Researcher: The target is a DUF4406 domain-containing protein from an unclassified Flavobacterium: MKQSIYIAGKVTGLDFEEVTAKFQEAETMLLEQNWKTIVNPIKLINNPAEEWHTAMEKCLAALTNCEAIYMLPCSVDSPGAKLELQFAMDNNIDIYYELENLEVEPEIL

The starting antibody Fv, numbered sequentially along each chain, is: VH: QVQLQQPGAELVKPGASVKLSCKASGYTFTDSFINWVKQRPGQGLEWIGNVNPKRGKTNYNEKFKNKATLTVDTSSSTAYMQLSSLTSDDSAFYYCVREYITVFEYWGQGTLVTVSA VL: EIVMTQAAPSVPVTPGESVSISCRSSKSFGADGGYFGLNWFLQRPGQSPQLLIYRMSIRYSGVPDRFSGSGSETAFTLRTSRVEAEDVGVYYCMQTLQGTVTFGSGTKLELK

Modelled complex:
């Protein structure tokens, strides 16, 4: 059952409106896949000027309460997303990856 | 005021099991991980494992996977560690530790386990 | 597995001296904030450990400002200035974000 998922991706060094749109697109897609609660860190922080360590603490606190993390393709270039991914692995939080092309079919094993 | 209450001592026989308790107060029990740490007298600290009280998920140090079992009772805000098949090597202090987002903030007083015939 | 090494098992000090305690990891944490899970503790005789520094450099509430932490990649340092008698004990570094939790072997701060 799909309960709670956290969206991880690159935020630092990007235009706030561009980042907001990127995370909103992912949130909309996850809603369509029947996730009950989606944690969007852009909405969680809601302050582009917030100090990085403070923002990261809030994000990890929210991630701790999620059953899954959803890794956007831009995560490979993001120190914050890499930290969140390592935290998820250390805490047995399920990991999902978005392919660079949103139209790519998931692999079936 | 955050507190982790542990019994001061447990005397047990070789080959037996013991279940150590850690009663939390002063915070929302399900908001933080509980870690367990071993320290033999006069020696260093070893991480045993942790539990996420909200989800009941555990992680273990590989060294302790067959020795320790971590559980929680959220209705009583209590974490437990069961140590099995006790030997003299298990004689040590055992601490429970509240971890908030990578920070081992609050430590219990520790329980001294003595394994003696 | 990450090994945290504190090469000095003890450091003798005189009250009022400044002292540094070193901790080295077997694997680089990098510049990506991997040190986010780096803690320092003091264990006074007969007591449980107490948190001094978290996230490599942030003093925990109530810790005197004579304590500071720093480091990069694999090398981390706890410094205390104007050592007081209450600072005697064993200092441990610890890391949390590399798959397991590991402690350094400890460095005992002793009065001369």
């Amino acid at each position: 059952m799909k309960q709670s998922i956290y969206i991880a991706g690159k935020v630092t060094g990007l235009d706030f409106e561009e980042v907001t749109a990127k995370f909103q697109e992912a949130e909309t897609m996850l809603l369509e896949q029947n996730w009950k609660t989606i944690v969007n860190p852009i909405k969680l922080i809601n302050n582009p000027a917030e100090e990085w360590h403070t923002a990261m603490e809030k994000c990890l606190a929210a991630l701790t309460n999620c059953e899954a993390i959803y890794m956007l393709p831009c995560s490979v270039d993001s120190p914050g997303a890499k930290l969140e991914l390592q935290f998820a692995m250390d805490n047995n939080i399920d990991i999902y990856y978005e392919l660079e092309n949103l139209e790519v079919e998931p692999e079936i094993l | 005021q955050v507190q982790l209450q542990q019994p001061g001592a447990e005397l047990v026989k070789p080959g037996a099991s013991v279940k150590l308790s850690c009663k939390a107060s002063g915070y929302t029990f399900t908001d933080s991980f509980i870690n367990w740490v071993k320290q033999r007298p006069g020696q260093g600290l070893e991480w045993i494992g942790n539990v996420n009280p909200k989800r009941g998920k555990t992680n273990y140090n590989e060294k302790f996977k067959n020795k320790a079992t971590l559980t929680v009772d959220t209705s009583s805000s209590t974490a437990y560690m069961q140590l099995s098949s006790l030997t003299s090597d298990d004689s040590a202090f055992y601490y429970c530790v509240r971890e908030y987002i990578t920070v081992f903030e609050y430590w219990g007083q520790g329980t001294l386990v003595t394994v003696s015939a | 597995e990450i090994v945290m090494t504190q090469a000095a098992p003890s450091v003798p000090v005189t009250p009022g001296e400044s002292v540094s305690i070193s901790c080295r990891s077997s694997k680089s944490f990098g510049a990506d904030g991997g040190y986010f899970g780096l803690n320092w503790f003091l264990q006074r005789p007969g007591q449980s450990p107490q948190l001094l520094i978290y996230r490599m450099s942030i003093r925990y509430s109530g810790v005197p400002d004579r304590f500071s932490g720093s480091g990069s990649e694999t090398a981390f340092t706890l410094r205390t200035s104007r050592v007081e008698a209450e600072d005697v004990g064993v200092y441990y570094c610890m890391q949390t974000l590399q798959g397991t939790v590991t402690f350094g072997s400890g460095t005992k701060l002793e009065l001369k």

Modeller: All structures and mutation effects here are computed predictions, not measurements.

Researcher: Does the variant with K to I at VH position 57 and L to I at VL position 97 outperform the starting design?

Modeller: No, predicted performance is on par. In CDR-H2, VH K57 hydrogen-bonds to the backbone of target N92, whereas isoleucine simply rests against that residue. In CDR-L3, VL I97 keeps leucine's contact with target L83 but loses F87. The starting design remains the incumbent.

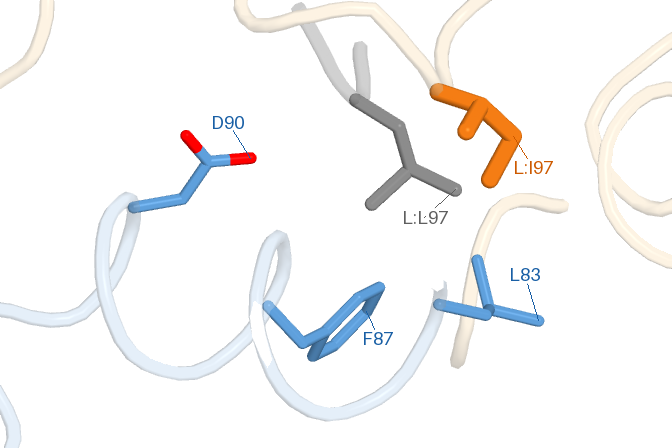
L to I at VL position 97 near target L83, F87 and D90, with the old side chain gray, the new one orange and target residues blue. Each close-up shows one of several predicted models, with close polar atoms joined by dashes; the text counts only contacts that most of the models share.

Researcher: Is F to L at VH position 33 likely to make the binder stickier?

Modeller: Yes, it is predicted to be stickier. This CDR-H1 phenylalanine touches target T64 and N91, while leucine keeps only N91. VH N52 gains a hydrogen bond to the target's N91 backbone, although VH K57 and T58 lose theirs to target N92. The smaller side chain may let the neighbouring loop settle differently. This becomes the incumbent.

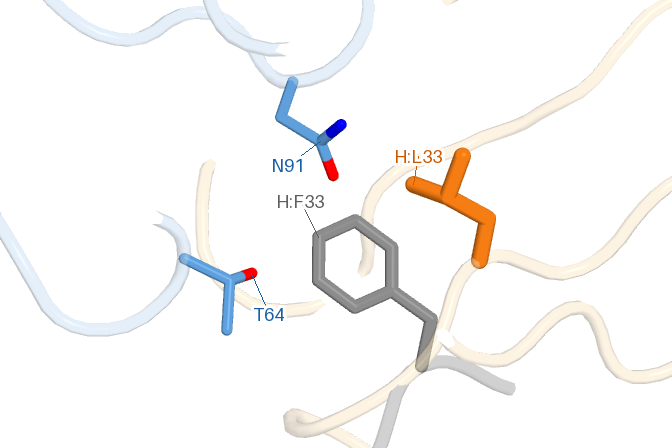
F to L at VH position 33, with target T64 and N91.

Researcher: Any benefit from K to I at VH position 57 with Q to G at VL position 98?

Modeller: Yes, a predicted benefit, and both carry forward. VH I57 lies against target N92, as the lysine does. VL Q98 only grazes target Q86, whereas glycine hydrogen-bonds through its backbone to target D90. Glycine's flexibility may allow that approach, but neither mutation is tested alone.

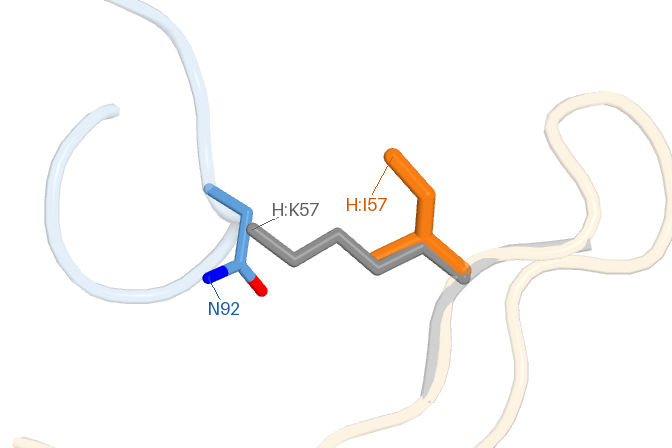
K to I at VH position 57 beside target N92, with the old binder laid onto the new pose.

Researcher: Does T to Y at VH position 102 give a stronger or weaker binder?

Modeller: Stronger, by prediction. In CDR-H3, threonine contacts target F87. Tyrosine lies against both F87 and D90, hydrogen-bonding to the F87 backbone and to D90. Its ring plausibly covers more of this helix while carrying a hydroxyl to polar partners. The incumbent takes the tyrosine.

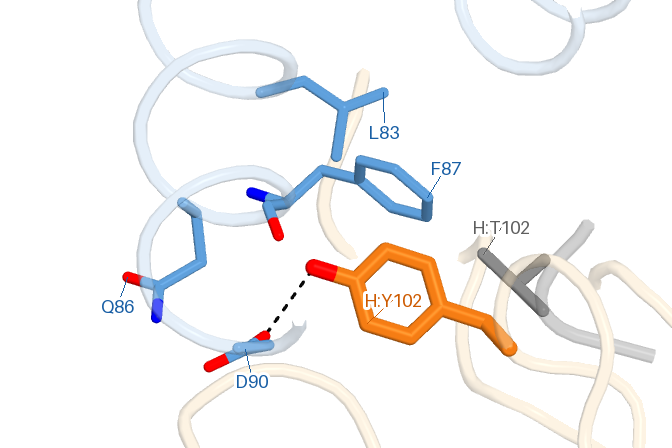
T to Y at VH position 102, with target L83, Q86, F87 and D90.

Researcher: Characterise the effect of Y to S at VH position 102 with Y to F at VL position 35.

Modeller: Very unfavourable: predicted binding suffers greatly. Serine loses the tyrosine's hold on target F87 and D90. In CDR-L1, VL Y35 touches and hydrogen-bonds to target H53, but phenylalanine, lacking the hydroxyl, makes no lasting contact. Either loss could matter, and neither mutation is kept.

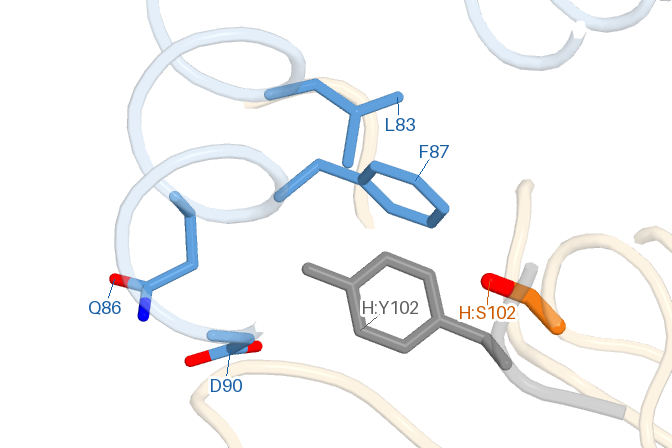
Y to S at VH position 102, with target L83, Q86, F87 and D90.

Researcher: What happens to binding with Y to R at VH position 102 and R to S at VL position 55?

Modeller: It is predicted to fall sharply, so the incumbent stays. The variant removes the tyrosine that engages target F87 and D90, and the CDR-L2 arginine that forms a salt bridge with target E57. Those losses may explain the fall, but the modelled pose is too uncertain to describe new contacts.

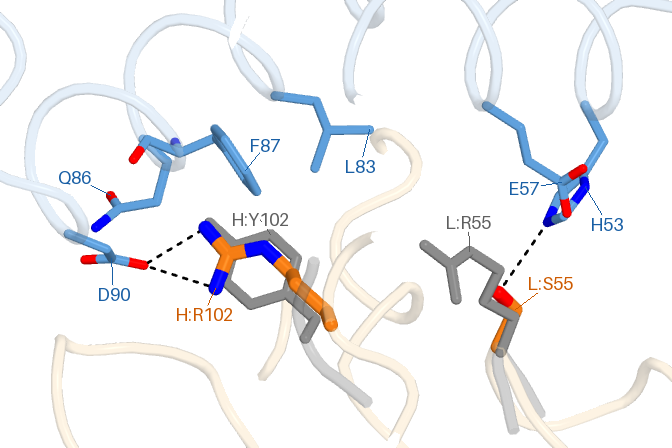
Y to R at VH position 102 and R to S at VL position 55, with target residues including E57, F87 and D90.

Researcher: Is it fair to say that L to H at VL position 97 outperforms the incumbent?

Modeller: No, it is predicted to underperform and is dropped. In the incumbent, leucine sits against target Q86, while histidine finds no stable partner. VH Y102 also loses its hydrogen bond to the target's F87 backbone, and VL Y35 its bond to target H53. A polar ring may fit poorly here.

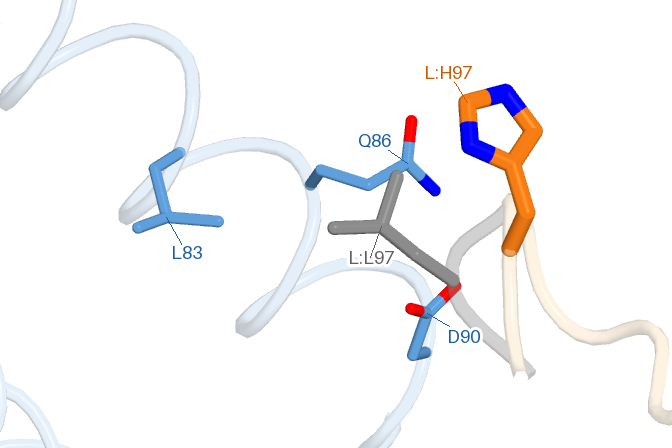
L to H at VL position 97, with target L83, Q86 and D90.

Researcher: Is D to V at VL position 32 likely to make the binder stickier?

Modeller: No, predicted binding is about unchanged. This CDR-L1 aspartate touches target W52, and valine adds L83. Elsewhere, VH R55 loses its salt bridge with target D94, so gains and losses may cancel. The incumbent stands.

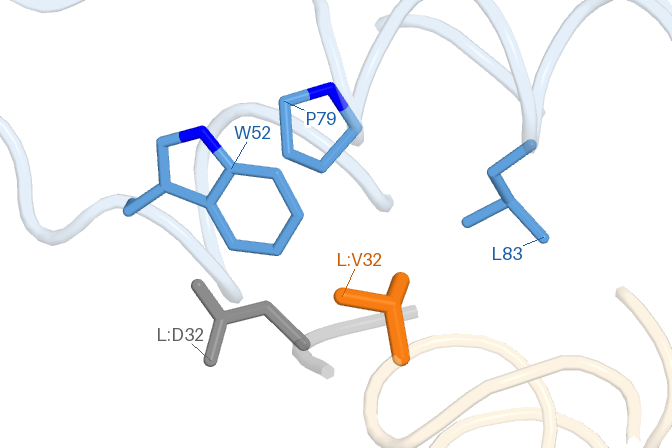
D to V at VL position 32, with target W52, P79 and L83.

Researcher: Any benefit from L to V at VH position 33?

Modeller: None. It is a predicted liability, so leucine stays. Leucine brushes target D90 and N91, valine only N91, and the hydrogen bond from VH N52 to the target's N91 backbone disappears. That bond is also absent with phenylalanine, suggesting that leucine's shape helps arrange its neighbours.

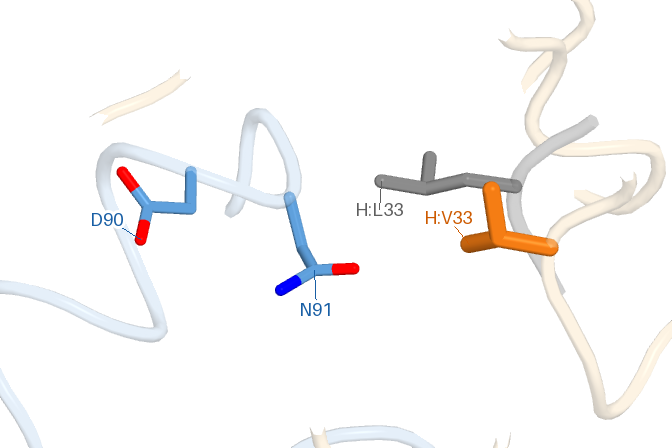
L to V at VH position 33, with target D90 and N91.

Researcher: Is the variant with I to W at VH position 101 stronger or weaker?

Modeller: Far weaker in the prediction, so it is set aside. This CDR-H3 isoleucine nestles against hydrophobic target residues L60, A61 and F87. Tryptophan keeps these and adds E57 and T64, but VH R55 loses its hydrogen bonds to the target's E67 and N92 backbones. The bulky ring may shift the wider interface despite touching more itself.

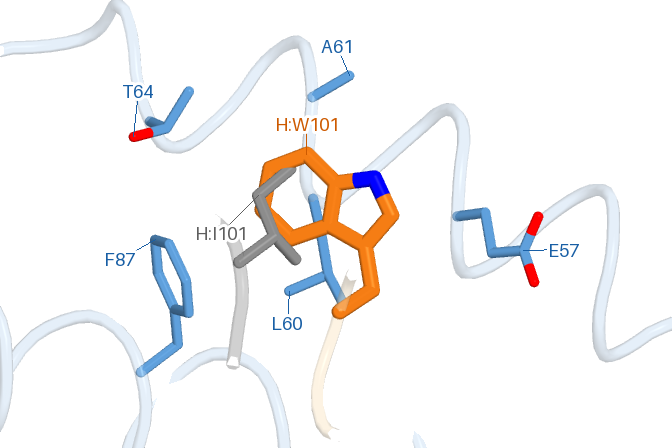
I to W at VH position 101, with target E57, L60, A61, T64 and F87.

Researcher: How would you characterise L to R at VL position 97?

Modeller: Unfavourable: modelled binding suffers, and leucine is retained. Arginine still contacts target Q86, so the local contacts explain little. As with histidine, VL Y35 loses its hydrogen bond to target H53. Since isoleucine appears tolerated in a paired variant, this position may prefer aliphatic side chains.

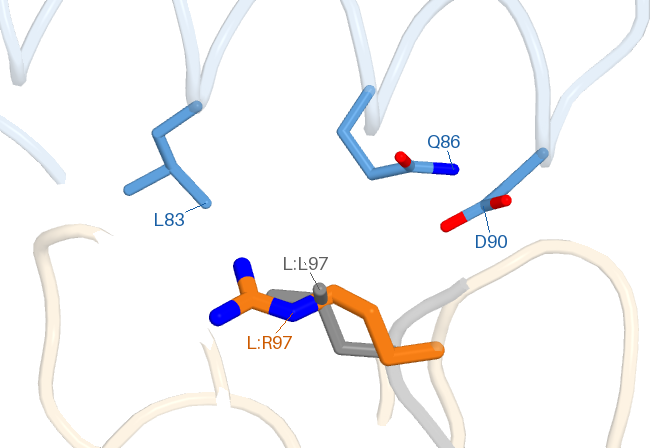
L to R at VL position 97, with target L83, Q86 and D90.

Researcher: What happens with G to V at VL position 33 and Y to W at VL position 35?

Modeller: Binding is expected to stay put. Glycine skims target W52 and L83, while valine meets K82, L83 and Q86. Tryptophan touches target W52 and H53 but lacks tyrosine's hydrogen bond to H53. Added packing may offset lost polar contacts. Neither mutation is kept.

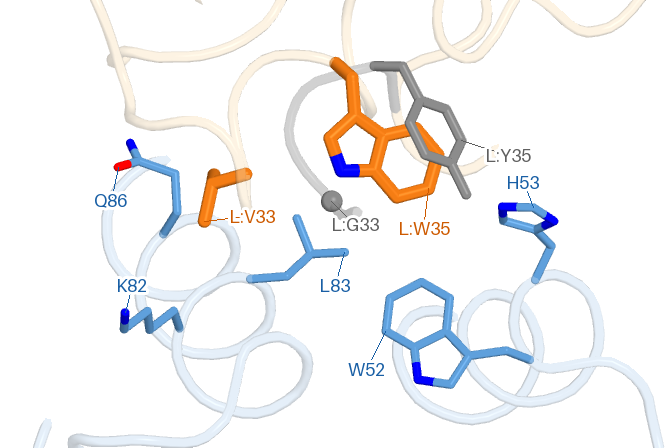
G to V at VL position 33 and Y to W at VL position 35, with target W52, H53, K82, L83 and Q86.

Researcher: Does S to A at VH position 32 with D to E at VL position 32 outperform the incumbent?

Modeller: Yes, it is predicted to, and both carry forward. Neither residue at VH position 32 steadily contacts the target. VL E32 keeps aspartate's contact with target W52 and adds P79, plausibly through its extra length, while VH I101 gains target T64. The alanine could act indirectly, so the credit cannot be assigned.

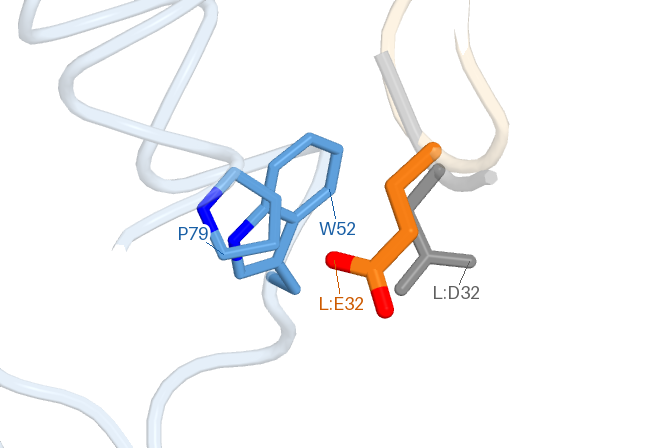
D to E at VL position 32, with target W52 and P79.

Researcher: Are R to Y at VH position 55 and Y to Q at VL position 35 likely to make it stickier?

Modeller: No, it is predicted to be far less sticky, and the incumbent holds. VH R55 hydrogen-bonds to the target's E67 and N92 backbones and forms a salt bridge with D94. Tyrosine retains only the packing against N92. VL Q35 keeps contact with target H53 and adds a hydrogen bond. Losing arginine's charge and donors seems the likelier cause, though the pairing leaves that open.

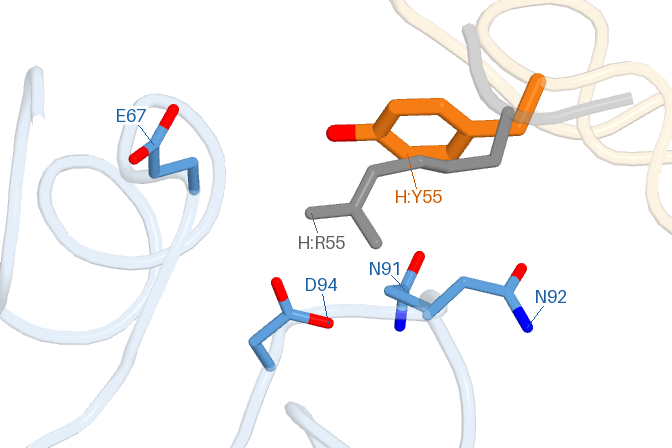
R to Y at VH position 55, with target E67, N91, N92 and D94.

Researcher: Any benefit from L to H at VH position 33 with G to Y at VL position 33?

Modeller: None, the pair is a predicted liability and is dropped. Both old residues touch the target only lightly. Histidine hydrogen-bonds to target N91, and tyrosine leans on target K82 and L83. However, VH I101 loses target T64 and VL F36 loses target M56, so the new contacts may come at the expense of existing packing.

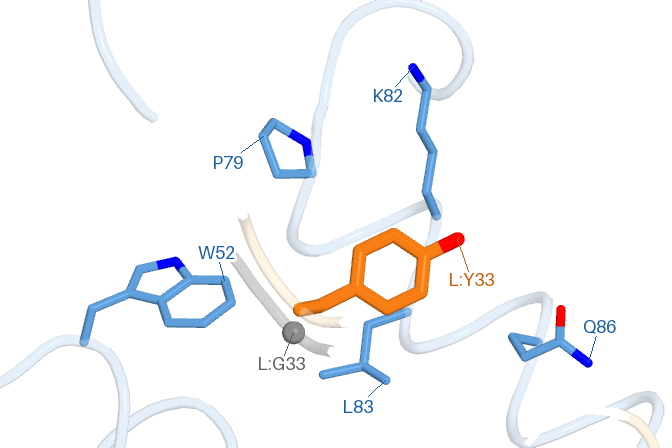
G to Y at VL position 33, with target W52, P79, K82, L83 and Q86.

Researcher: Which design is best overall?

Modeller: The incumbent, which has a confidently modelled interface and is predicted to bind far better than the start. Its VH carries S to A at position 32, F to L at 33, K to I at 57 and T to Y at 102. Its VL carries D to E at position 32 and Q to G at 98. The sequence is: VH: QVQLQQPGAELVKPGASVKLSCKASGYTFTDALINWVKQRPGQGLEWIGNVNPKRGITNYNEKFKNKATLTVDTSSSTAYMQLSSLTSDDSAFYYCVREYIYVFEYWGQGTLVTVSA VL: EIVMTQAAPSVPVTPGESVSISCRSSKSFGAEGGYFGLNWFLQRPGQSPQLLIYRMSIRYSGVPDRFSGSGSETAFTLRTSRVEAEDVGVYYCMQTLGGTVTFGSGTKLELK

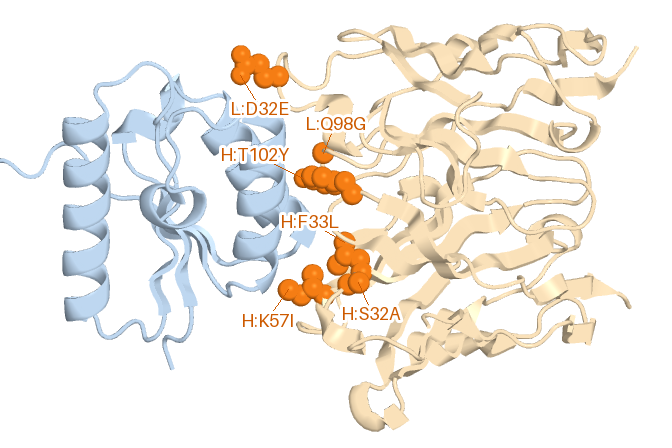
The final complex, with the target pale blue, the binder pale orange and side chains that differ from the start as orange spheres.

Researcher: What does this target want from a binder?

Modeller: The predictions favour tyrosine at VH position 102 for target F87 and D90, beside a compact hydrophobic VH I101 on target L60, A61, T64 and F87. They favour designs that keep arginines facing acids: VH R55 at target D94 and VL R55 at target E57. Leucine is preferred at VH position 33, and an aliphatic residue at VL position 97.

In the favoured design, the VL G98 and G99 backbones hydrogen-bond to target D90, aromatic VL F36 covers target M56, E57, L60 and L83, and VL E32 and Y35 meet target W52 and H53 respectively.

The predictions argue against tryptophan at VH position 101, phenylalanine or valine at VH position 33, and histidine or arginine at VL position 97. Paired variants also caution against giving up VH Y102 or either arginine. Extra contacts alone do not ensure better predicted binding.